Side-chain substitutions in a nanobody against a DUF1735 protein

The target is a DUF1735 domain-containing protein from Bacteroidota.

Target sequence: MAITLWSACKKDYPVDEDGLLITSRTECYVSNFELLGTDYVTVRTKAAVIDTLAQTIRVEVFNGTDLKNLYPQFSLITDAKLDPKIVGKVDFSNLASPKVWTVVSGNRQVRKPYTVYITVQPR

Starting nanobody, numbered sequentially rather than by an antibody scheme: QLQLVESGGGLVQAGGSLRLSCTASGSADYMGWFRQGPGKEREFVASIRVSDGIAYYVDSVKGRFTISRDNAKNTLYLQMNSLKSEDTAVYYCAAYKLYGGERSRHWGKGTRVTVSS

Predicted complex (target, then binder):
């Protein structure tokens, strides 16, 4: 009974608190950062500058961008996750208080906070 | 002036398919589809980044609609499958010029899609 029940309910990999597989990968970085308006078109004037040593993301947005209604999208290294999770729109209107998201490696042992700095394209 | 000409709208029964086309007279950095149902505001449906073809969809159409582009013909498509009555709307092509000048968004005149039960 126990072996059969255990085999029927056995998992191939452990899962984390979000139900995501825990793997052996230790890599912990952001590979791309997109920022979309409510029309799902980029508000970036150019690609974000990502510094994996300083753990910063610097993004210039078009003048006139509605900073209160943006959809940030992180591209992360394989098996990594983001903490906290992004649910829906994010308000970036307080430029003096940059937002921080933590990248968590596939093995959940490496955690690296990334600070997102937004600048508005000059007129 | 960037011109956008939509086609492919019509009447179709629920569960059916339609393919919308939009031909642009010039270059764009993003293109997309919006729709406006009776008594409703124009809403986002799908967009595509021209440089690499990455597409975005509103949740209500994911898995049913596919946006694509023919680079050589400068033509945007929306393949609409498993159509529902709530998909009834005027569909508008949009094009965005973001780089190399002033940012602008351009609209087509729209093509009507009616999904009957």
């Amino acid at each position: 009974m126990a072996i059969t029940l255990w085999s029927a309910c056995k998992k191939d990999y452990p899962v984390d608190e979000d139900g995501l597989l825990i793997t052996s990968r230790t890599e912990c970085y952001v590979s791309n950062f997109e920022l979309l308006g409510t029309d799902y078109v980029t508000v970036r004037t150019k690609a974000a500058v990502i510094d994996t040593l300083a753990q910063t993301i610097r993004v210039e947005v078009f003048n006139g961008t509605d900073l209160k209604n943006l959809y940030p999208q992180f591209s992360l290294i394989t098996d990594a996750k983001l903490d906290p999770k992004i649910v829906g729109k994010v308000d970036f209107s307080n430029l003096a208080s940059p937002k921080v998201w933590t990248v968590v490696s596939g093995n959940r042992q490496v955690r690296k906070p990334y600070t997102v700095y937004i600048t508005v394209q000059p007129r | 002036q960037l011109q956008l000409v939509e086609s492919g709208g019509g009447l179709v029964q629920a569960g059916g398919s339609l393919r919308l086309s939009c031909t642009a007279s010039g270059s764009a950095d993003y293109m997309g589809w919006f729709r406006q149902g009776p008594g409703k505001e124009r809403e986002f449906v799908a967009s595509i980044r021209v440089s690499d073809g990455i597409a975005y969809y509103v949740d209500s159409v994911k898995g049913r609609f596919t946006i694509s582009r023919d680079n050589a013909k400068n033509t945007l498509y929306l393949q609409m499958n498993s159509l529902k009555s709530e998909d009834t709307a005027v569909y508008y092509c949009a094009a965005y010029k973001l780089y190399g000048g002033e940012r602008s968004r351009h609209w087509g005149k729209g093509t009507r899609v009616t999904v009957s039960s």

All structures and binding outcomes here are computed predictions, and none has been measured.

What happens when the nanobody takes Tyr56Trp and Tyr96Arg together? The pair is predicted to destabilize the complex severely. Tyr56, at the edge of CDR2, lies against the target's Leu36 and Tyr40, while Tyr96 in CDR3 rests on target Asp39 and Val41 and hydrogen bonds to the aspartate. Arginine might seem a natural partner for that acid, but the variant cannot be docked reliably, and either substitution could be responsible.

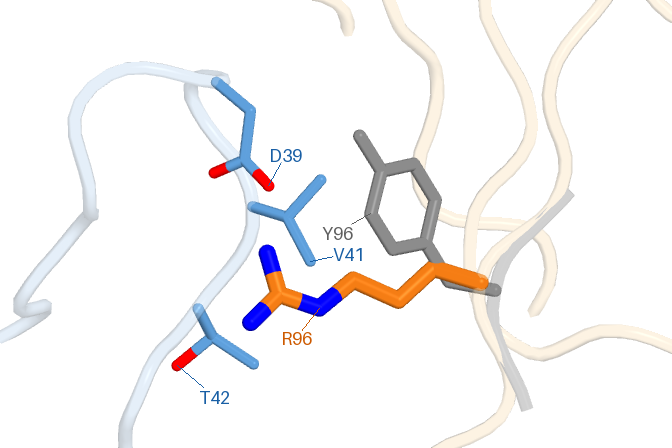
Tyr96Arg is overlaid on the earlier pose near target Asp39, Val41 and Thr42, with the old side chain gray, the new one orange and target residues blue. Here and below, any dashes link polar atoms that lie close in one sampled model; the description keeps to bonds found in a majority of the models.

How does the starting design respond to Tyr30Asn, Tyr99Gln and Arg103Tyr? It is predicted to bind far worse. Tyr30 in CDR1 covers the target's Val41 and Thr42, and both Tyr99 and Arg103 lean on target Phe62. Replacing rings with polar amides may cost nonpolar contact, though the variant has no dependable pose in which to check.

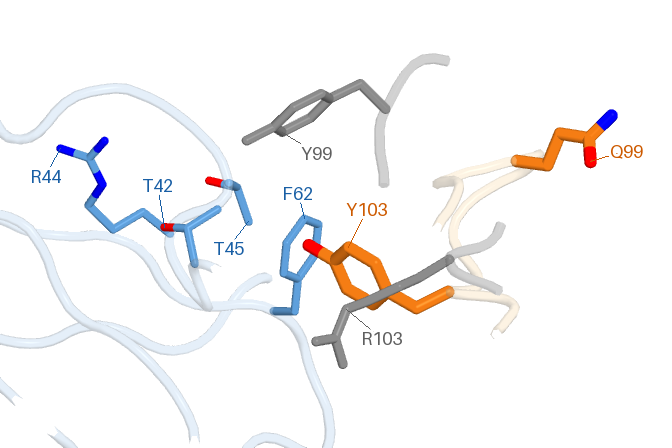
Arg103Tyr and Tyr99Gln are overlaid on the earlier pose near target Thr42 and Phe62.

What about Tyr30Thr with Tyr96Asn? This round is computed to be strongly unfavorable. Both tyrosines touch the target's Val41, and without them the nanobody finds no clear placement. Threonine and asparagine can still form hydrogen bonds, but are probably too small to cover this target loop as the rings do.

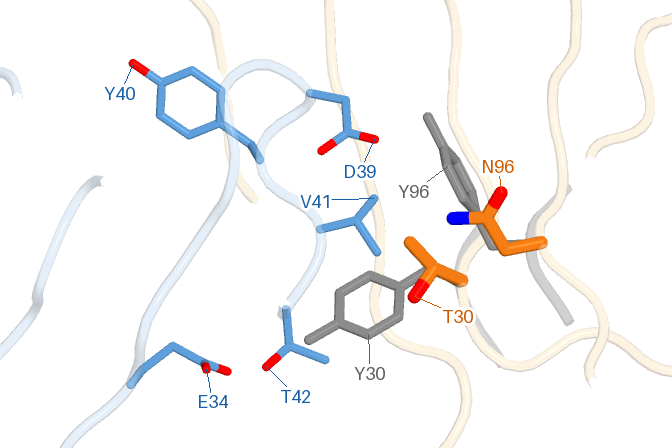
Tyr96Asn and Tyr30Thr are superimposed on the earlier pose beside target Asp39, Val41 and Thr42.

How do Lys97Gly and Arg103Tyr fare in CDR3? Predicted binding is much worse, and the docking becomes uncertain. Lys97 has no lasting target contact, but glycine could loosen the loop that carries it. Tyrosine may also fit poorly where the flexible Arg103 meets the target's Phe62.

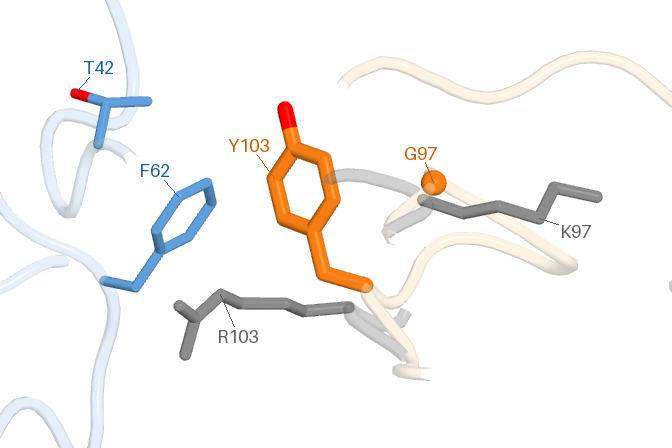
Arg103Tyr and Lys97Gly are overlaid on the earlier pose near target Thr42 and Phe62.

What follows from Ser47Lys and Arg105Tyr? Together they are predicted to destabilize the complex greatly. Ser47, just before CDR2, hydrogen bonds to the backbone of target Tyr40, and Arg105 forms a salt bridge with target Asp39. No convincing pose emerges for the variant. Tyrosine cannot supply the charge, and lysine may be too long for the serine's place.

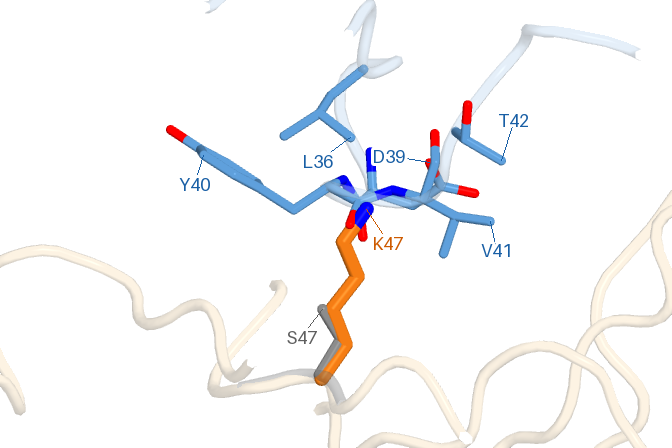
Ser47Lys is superimposed on the earlier pose near target Asp39, Tyr40 and Val41.

Where do Tyr30Arg and Leu98Asn lead? This variant is predicted to bind far worse, so the starting design remains the incumbent. Tyr30 and Leu98 both contact the target's Val41, whose hydrocarbon side chain offers nothing to a charge or an amide. That mismatch may be why the new interface cannot be modelled with confidence.

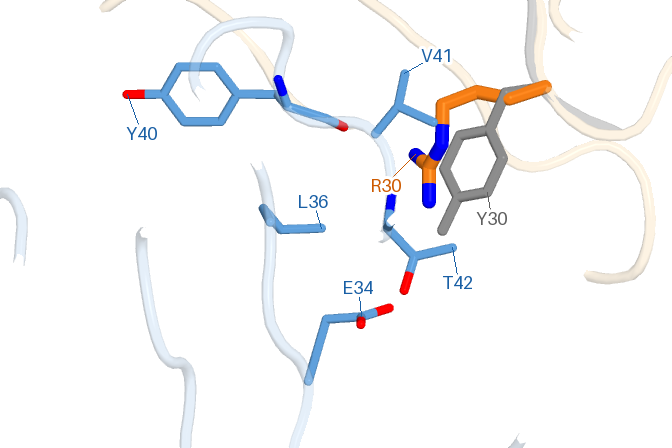
Tyr30Arg is overlaid on the earlier pose near target Glu34, Val41 and Thr42.

What do Tyr99Ser and Glu102Lys do? They are predicted to stabilize the complex, and both are carried forward. Ser99 gives up the tyrosine's contact with target Phe62, which Lys102 only grazes. Nearby, the binder's Arg103 gains a salt bridge to target Asp39, settles against Val41 and hydrogen bonds to its backbone, while binder Phe34 loses touch with Asp39. The benefit may come from a rearranged CDR3, but neither substitution can be credited alone.

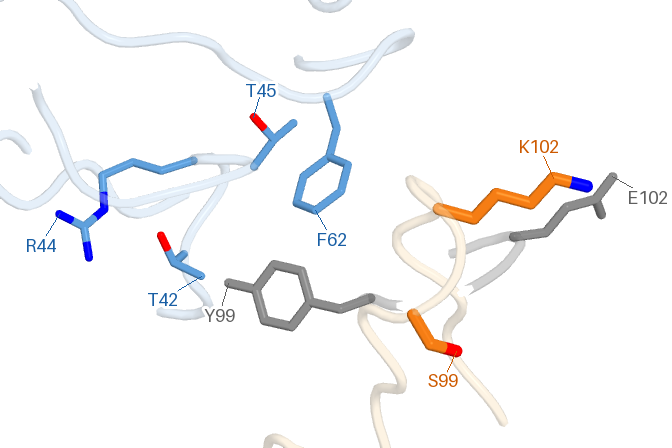
Tyr99Ser and Glu102Lys are shown with target Thr42, Arg44, Thr45 and Phe62.

How does this incumbent take Lys102Leu and Arg103Met? The pair is computed to be favorable and is kept. Met103 stays against target Phe62 but gives up the arginine's salt bridge to Asp39 and its hydrogen bonds to the Val41 and Thr42 backbone. Leu102 brushes target Phe62 and Gln121, and the binder's Ser47 gains a hydrogen bond to the Asp39 backbone. Nonpolar side chains may suit the surroundings of Phe62 well enough to offset the lost polar contacts.

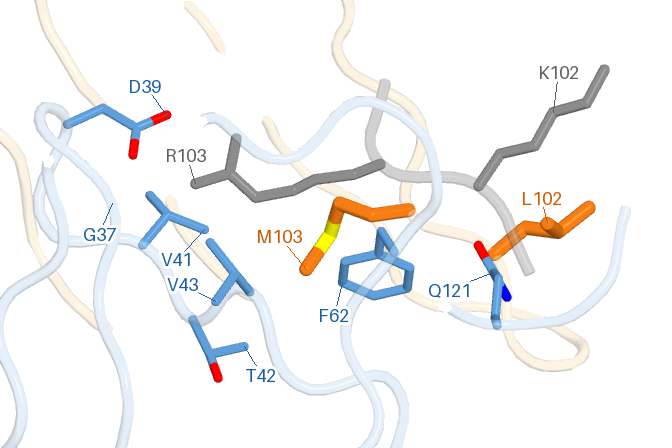
Arg103Met and Lys102Leu are shown with target Asp39, Val41, Thr42, Phe62 and Gln121.

What is the effect of Tyr56Asn and Met103Val? Binding is predicted to be much worse. In the incumbent, Tyr56 lies against target Leu36 and Tyr40 and hydrogen bonds to Gln73, while Met103 reaches Phe62. Both replacements are shorter and may fall short of those partners, although the resulting pose is too uncertain to tell.

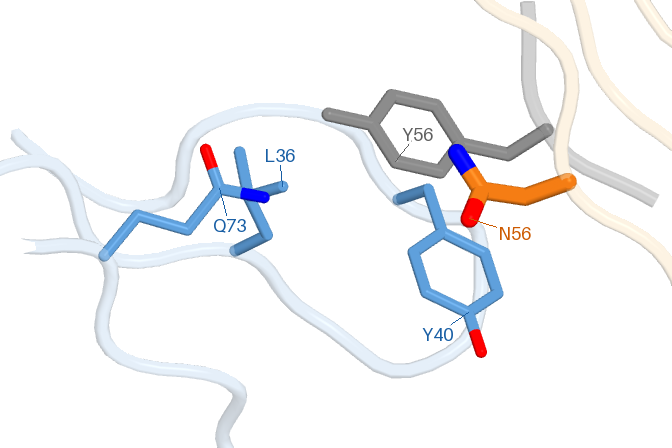
Tyr56Asn is shown with target Leu36, Tyr40 and Gln73.

And if Tyr56Met is paired with Gly101Met? The round is computed to be highly unfavorable, with no reliable docking. Methionine keeps position 56 hydrophobic but has neither the ring nor the hydroxyl. The binder's Gly101 uses its backbone to hydrogen bond with target Gln121, and a long side chain there could disturb the shape of the loop.

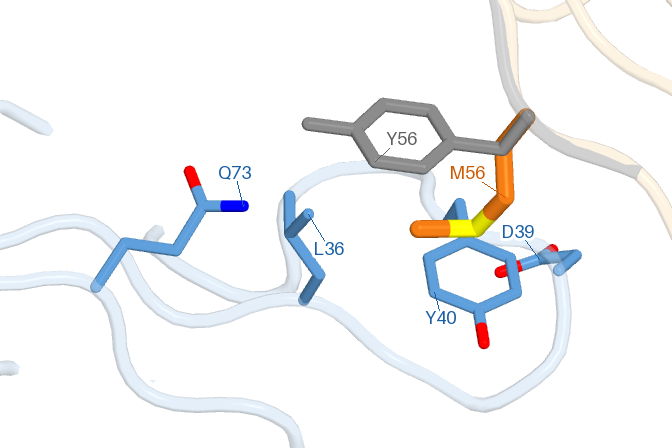
Tyr56Met is overlaid on the earlier pose near target Leu36, Tyr40 and Gln73.

What comes of Lys97Thr, Leu102Lys and Met103Arg? The variant is predicted to bind worse than the incumbent. Arg103 recovers its salt bridge to target Asp39 and its hydrogen bonds to the Val41 and Thr42 backbone, but binder Ser47 loses its bond to Asp39. Lys102 skims target Phe62, and position 97 has no steady partner either way. The round largely reverses the previous accepted step, and suggests that extra polar contacts need not improve a design.

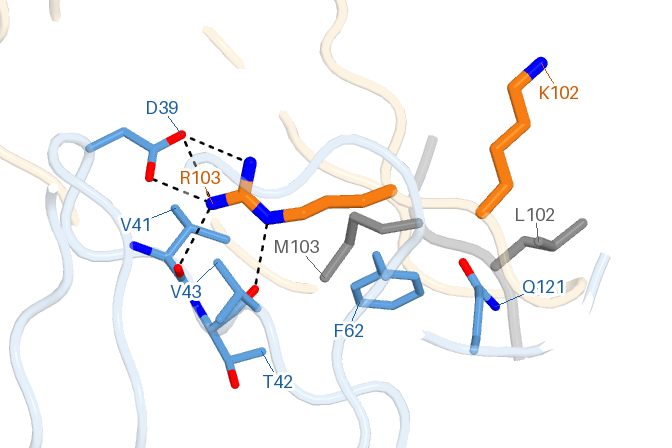
Met103Arg and Leu102Lys are shown with target Asp39, Val41, Thr42 and Phe62.

How does CDR3 handle Gly101Thr and Met103Tyr? These substitutions are predicted to destabilize the complex sharply. They alter the residues that meet target Gln121 and Phe62, and no trustworthy pose remains. A branched threonine may resist a conformation that glycine allows. Tyrosine at 103 again appears in a poor variant, though always alongside other changes.

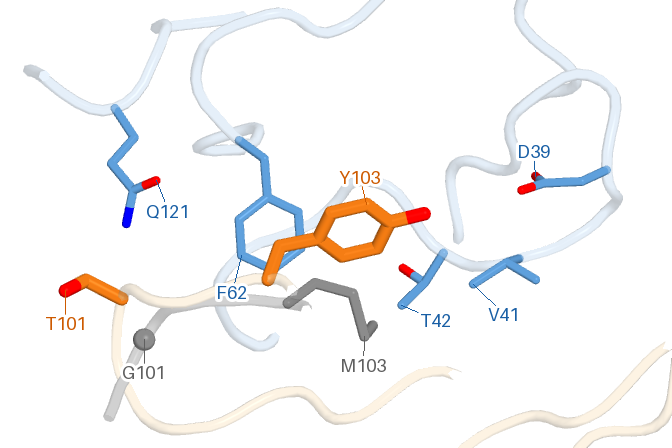
Met103Tyr and Gly101Thr are shown with target Val41, Thr42, Phe62 and Gln121.

What about Tyr96Phe with Met103Gln? Predicted binding falls steeply, and the nanobody's placement becomes unclear. Phenylalanine keeps the ring at 96 but lacks the hydroxyl for a hydrogen bond to target Asp39. Glutamine puts a polar amide where methionine meets target Phe62, so the hydroxyl's contribution cannot be isolated.

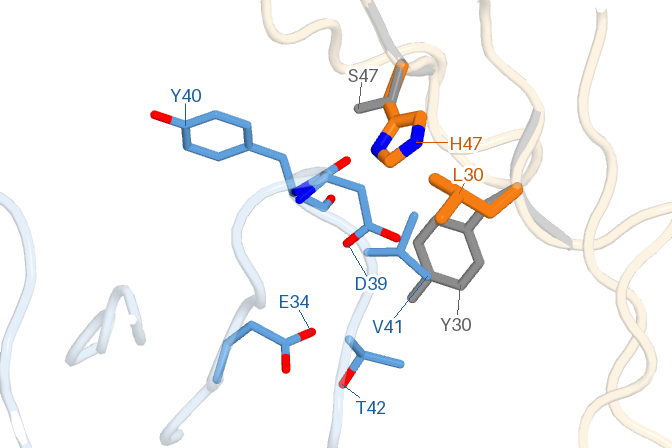
Ser47His and Tyr30Leu are overlaid on the earlier pose near target Asp39, Tyr40, Val41 and Thr42.

That pair follows another round on the same incumbent: what happens with Tyr30Leu and Ser47His? The combination is computed to be very unfavorable and yields no settled pose. Leucine is nonpolar but lacks the flat face that Tyr30 presents to target Val41 and Thr42. Histidine may crowd the spot where the small Ser47 reaches the backbone of target Asp39.

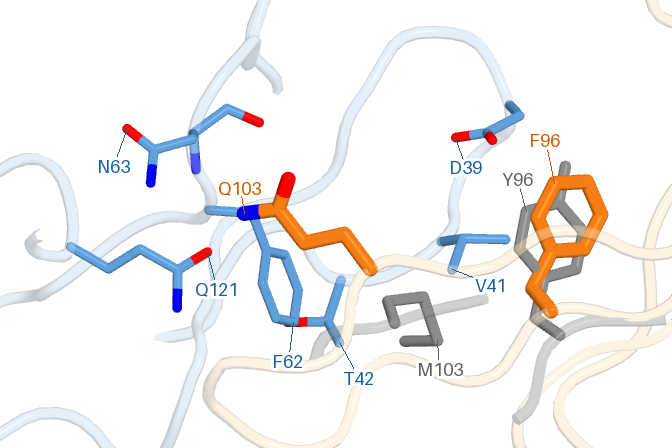
Met103Gln and Tyr96Phe are shown with target Asp39, Val41 and Phe62.

How do Lys97Ile and Gly101Ser compare with the incumbent? They are predicted to make binding far worse. Yet Ser101 keeps the backbone hydrogen bond to target Gln121, and Ile97, like the lysine, has no persistent target contact. The contacts do not explain this result.

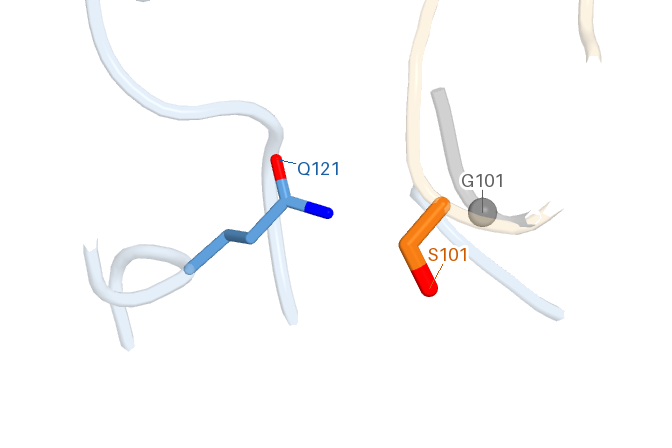
Gly101Ser is shown with target Gln121.

What do Asp29Arg, Leu98Phe and Met103Arg bring? The three are predicted to stabilize the complex and pass into the incumbent. Leu98 touches only target Phe62 at this stage, whereas Phe98 spans Val41, Thr42 and Phe62. Arg103 keeps the Phe62 contact and adds a hydrogen bond to the Thr42 backbone. Arg29 lightly touches Thr42, where the aspartate has no steady partner. The broader ring plausibly fills this patch better, though the gain belongs to the set.

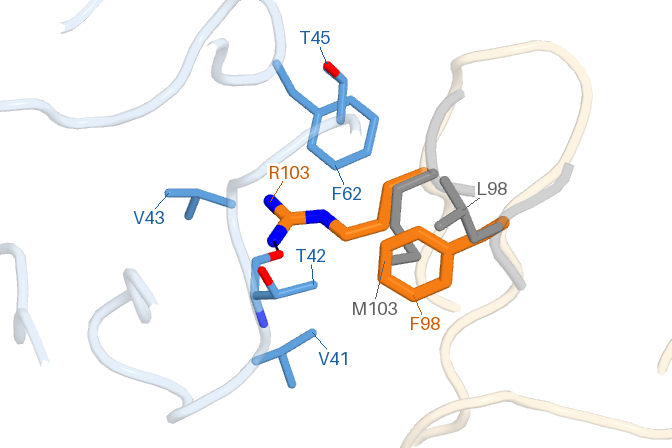
Met103Arg and Leu98Phe are shown with target Val41, Thr42 and Phe62.

What results from Ser47Leu and Phe98Leu? The computed effect is strongly unfavorable. Leu47 lies against target Tyr40 and Val41 but loses the serine's hydrogen bond to Asp39, and Leu98 retreats to target Phe62 alone. The nanobody shifts, and its Tyr56 loses the hydrogen bond to target Gln73. Extra bulk at 47 may displace the binder just as the smaller residue at 98 reduces its coverage.

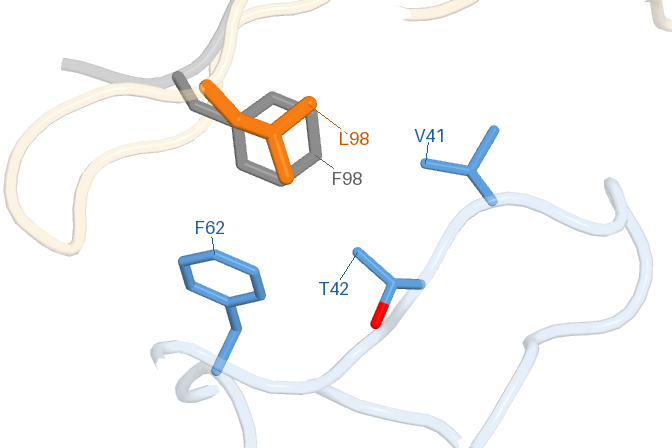
Phe98Leu is shown with target Val41, Thr42 and Phe62.

How do Arg29Tyr and Leu102Lys fare? The variant is predicted to bind much worse and cannot be placed reliably. Arg29 and Leu102 make only glancing contact with target Thr42 and Phe62, respectively, which offers little explanation for so large a change.

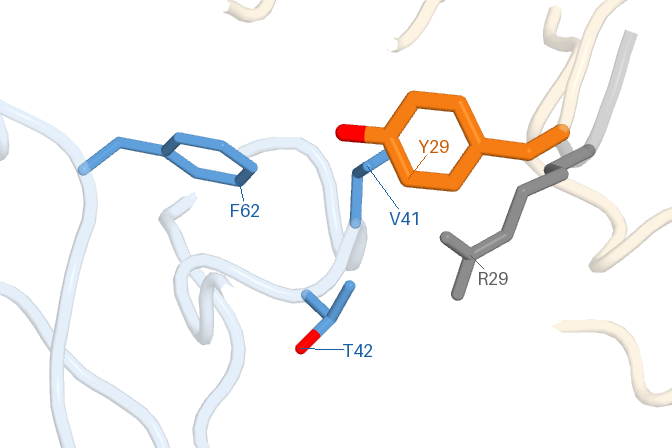
Arg29Tyr is shown with target Val41, Thr42 and Phe62.

The best design in the series carries Asp29Arg, Leu98Phe, Tyr99Ser and Glu102Leu relative to the start, with position 103 back at arginine. It is predicted to bind far better than the starting nanobody, and its interface is modelled with confidence.

Its sequence is: QLQLVESGGGLVQAGGSLRLSCTASGSARYMGWFRQGPGKEREFVASIRVSDGIAYYVDSVKGRFTISRDNAKNTLYLQMNSLKSEDTAVYYCAAYKFSGGLRSRHWGKGTRVTVSS

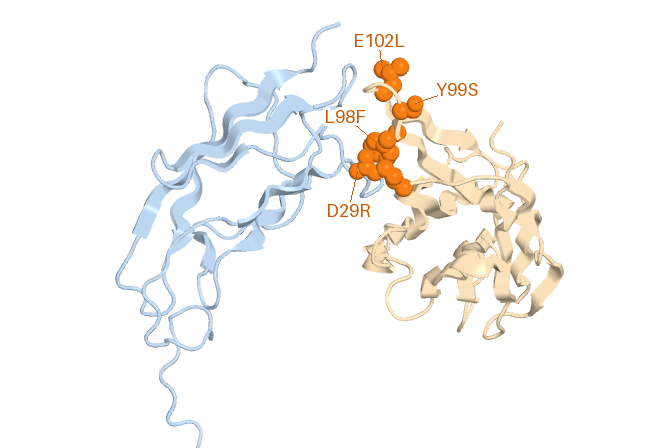
The whole final complex is shown with the target pale blue, the binder pale orange and side chains that differ from the start as orange spheres.

The predictions favor a binder that surrounds the target's loop from Asp39 to Thr42 with aromatic side chains. Binder Tyr30 covers Val41 and Thr42, Phe44 meets Asp39 and Tyr40, and Phe98 links the loop to target Phe62. Binder Tyr56 extends the interface to the target's strands, contacting Leu36 and hydrogen bonding to Gln73. For target Asp39, the favored partners are a small serine at 47 for its backbone, a hydrogen-bonding tyrosine at 96 and an arginine at 105 for its charge. Target Phe62 suits a long, flexible methionine or arginine at 103, depending on the neighboring residues, and glycine at 101 is favored opposite target Gln121.

The predictions argue against replacing the binder's tyrosines at 30, 56 and 96, enlarging positions 47 or 101, or putting tyrosine at 103. Because every round changes several residues, these preferences are inferred from combinations and are best judged across the whole interface.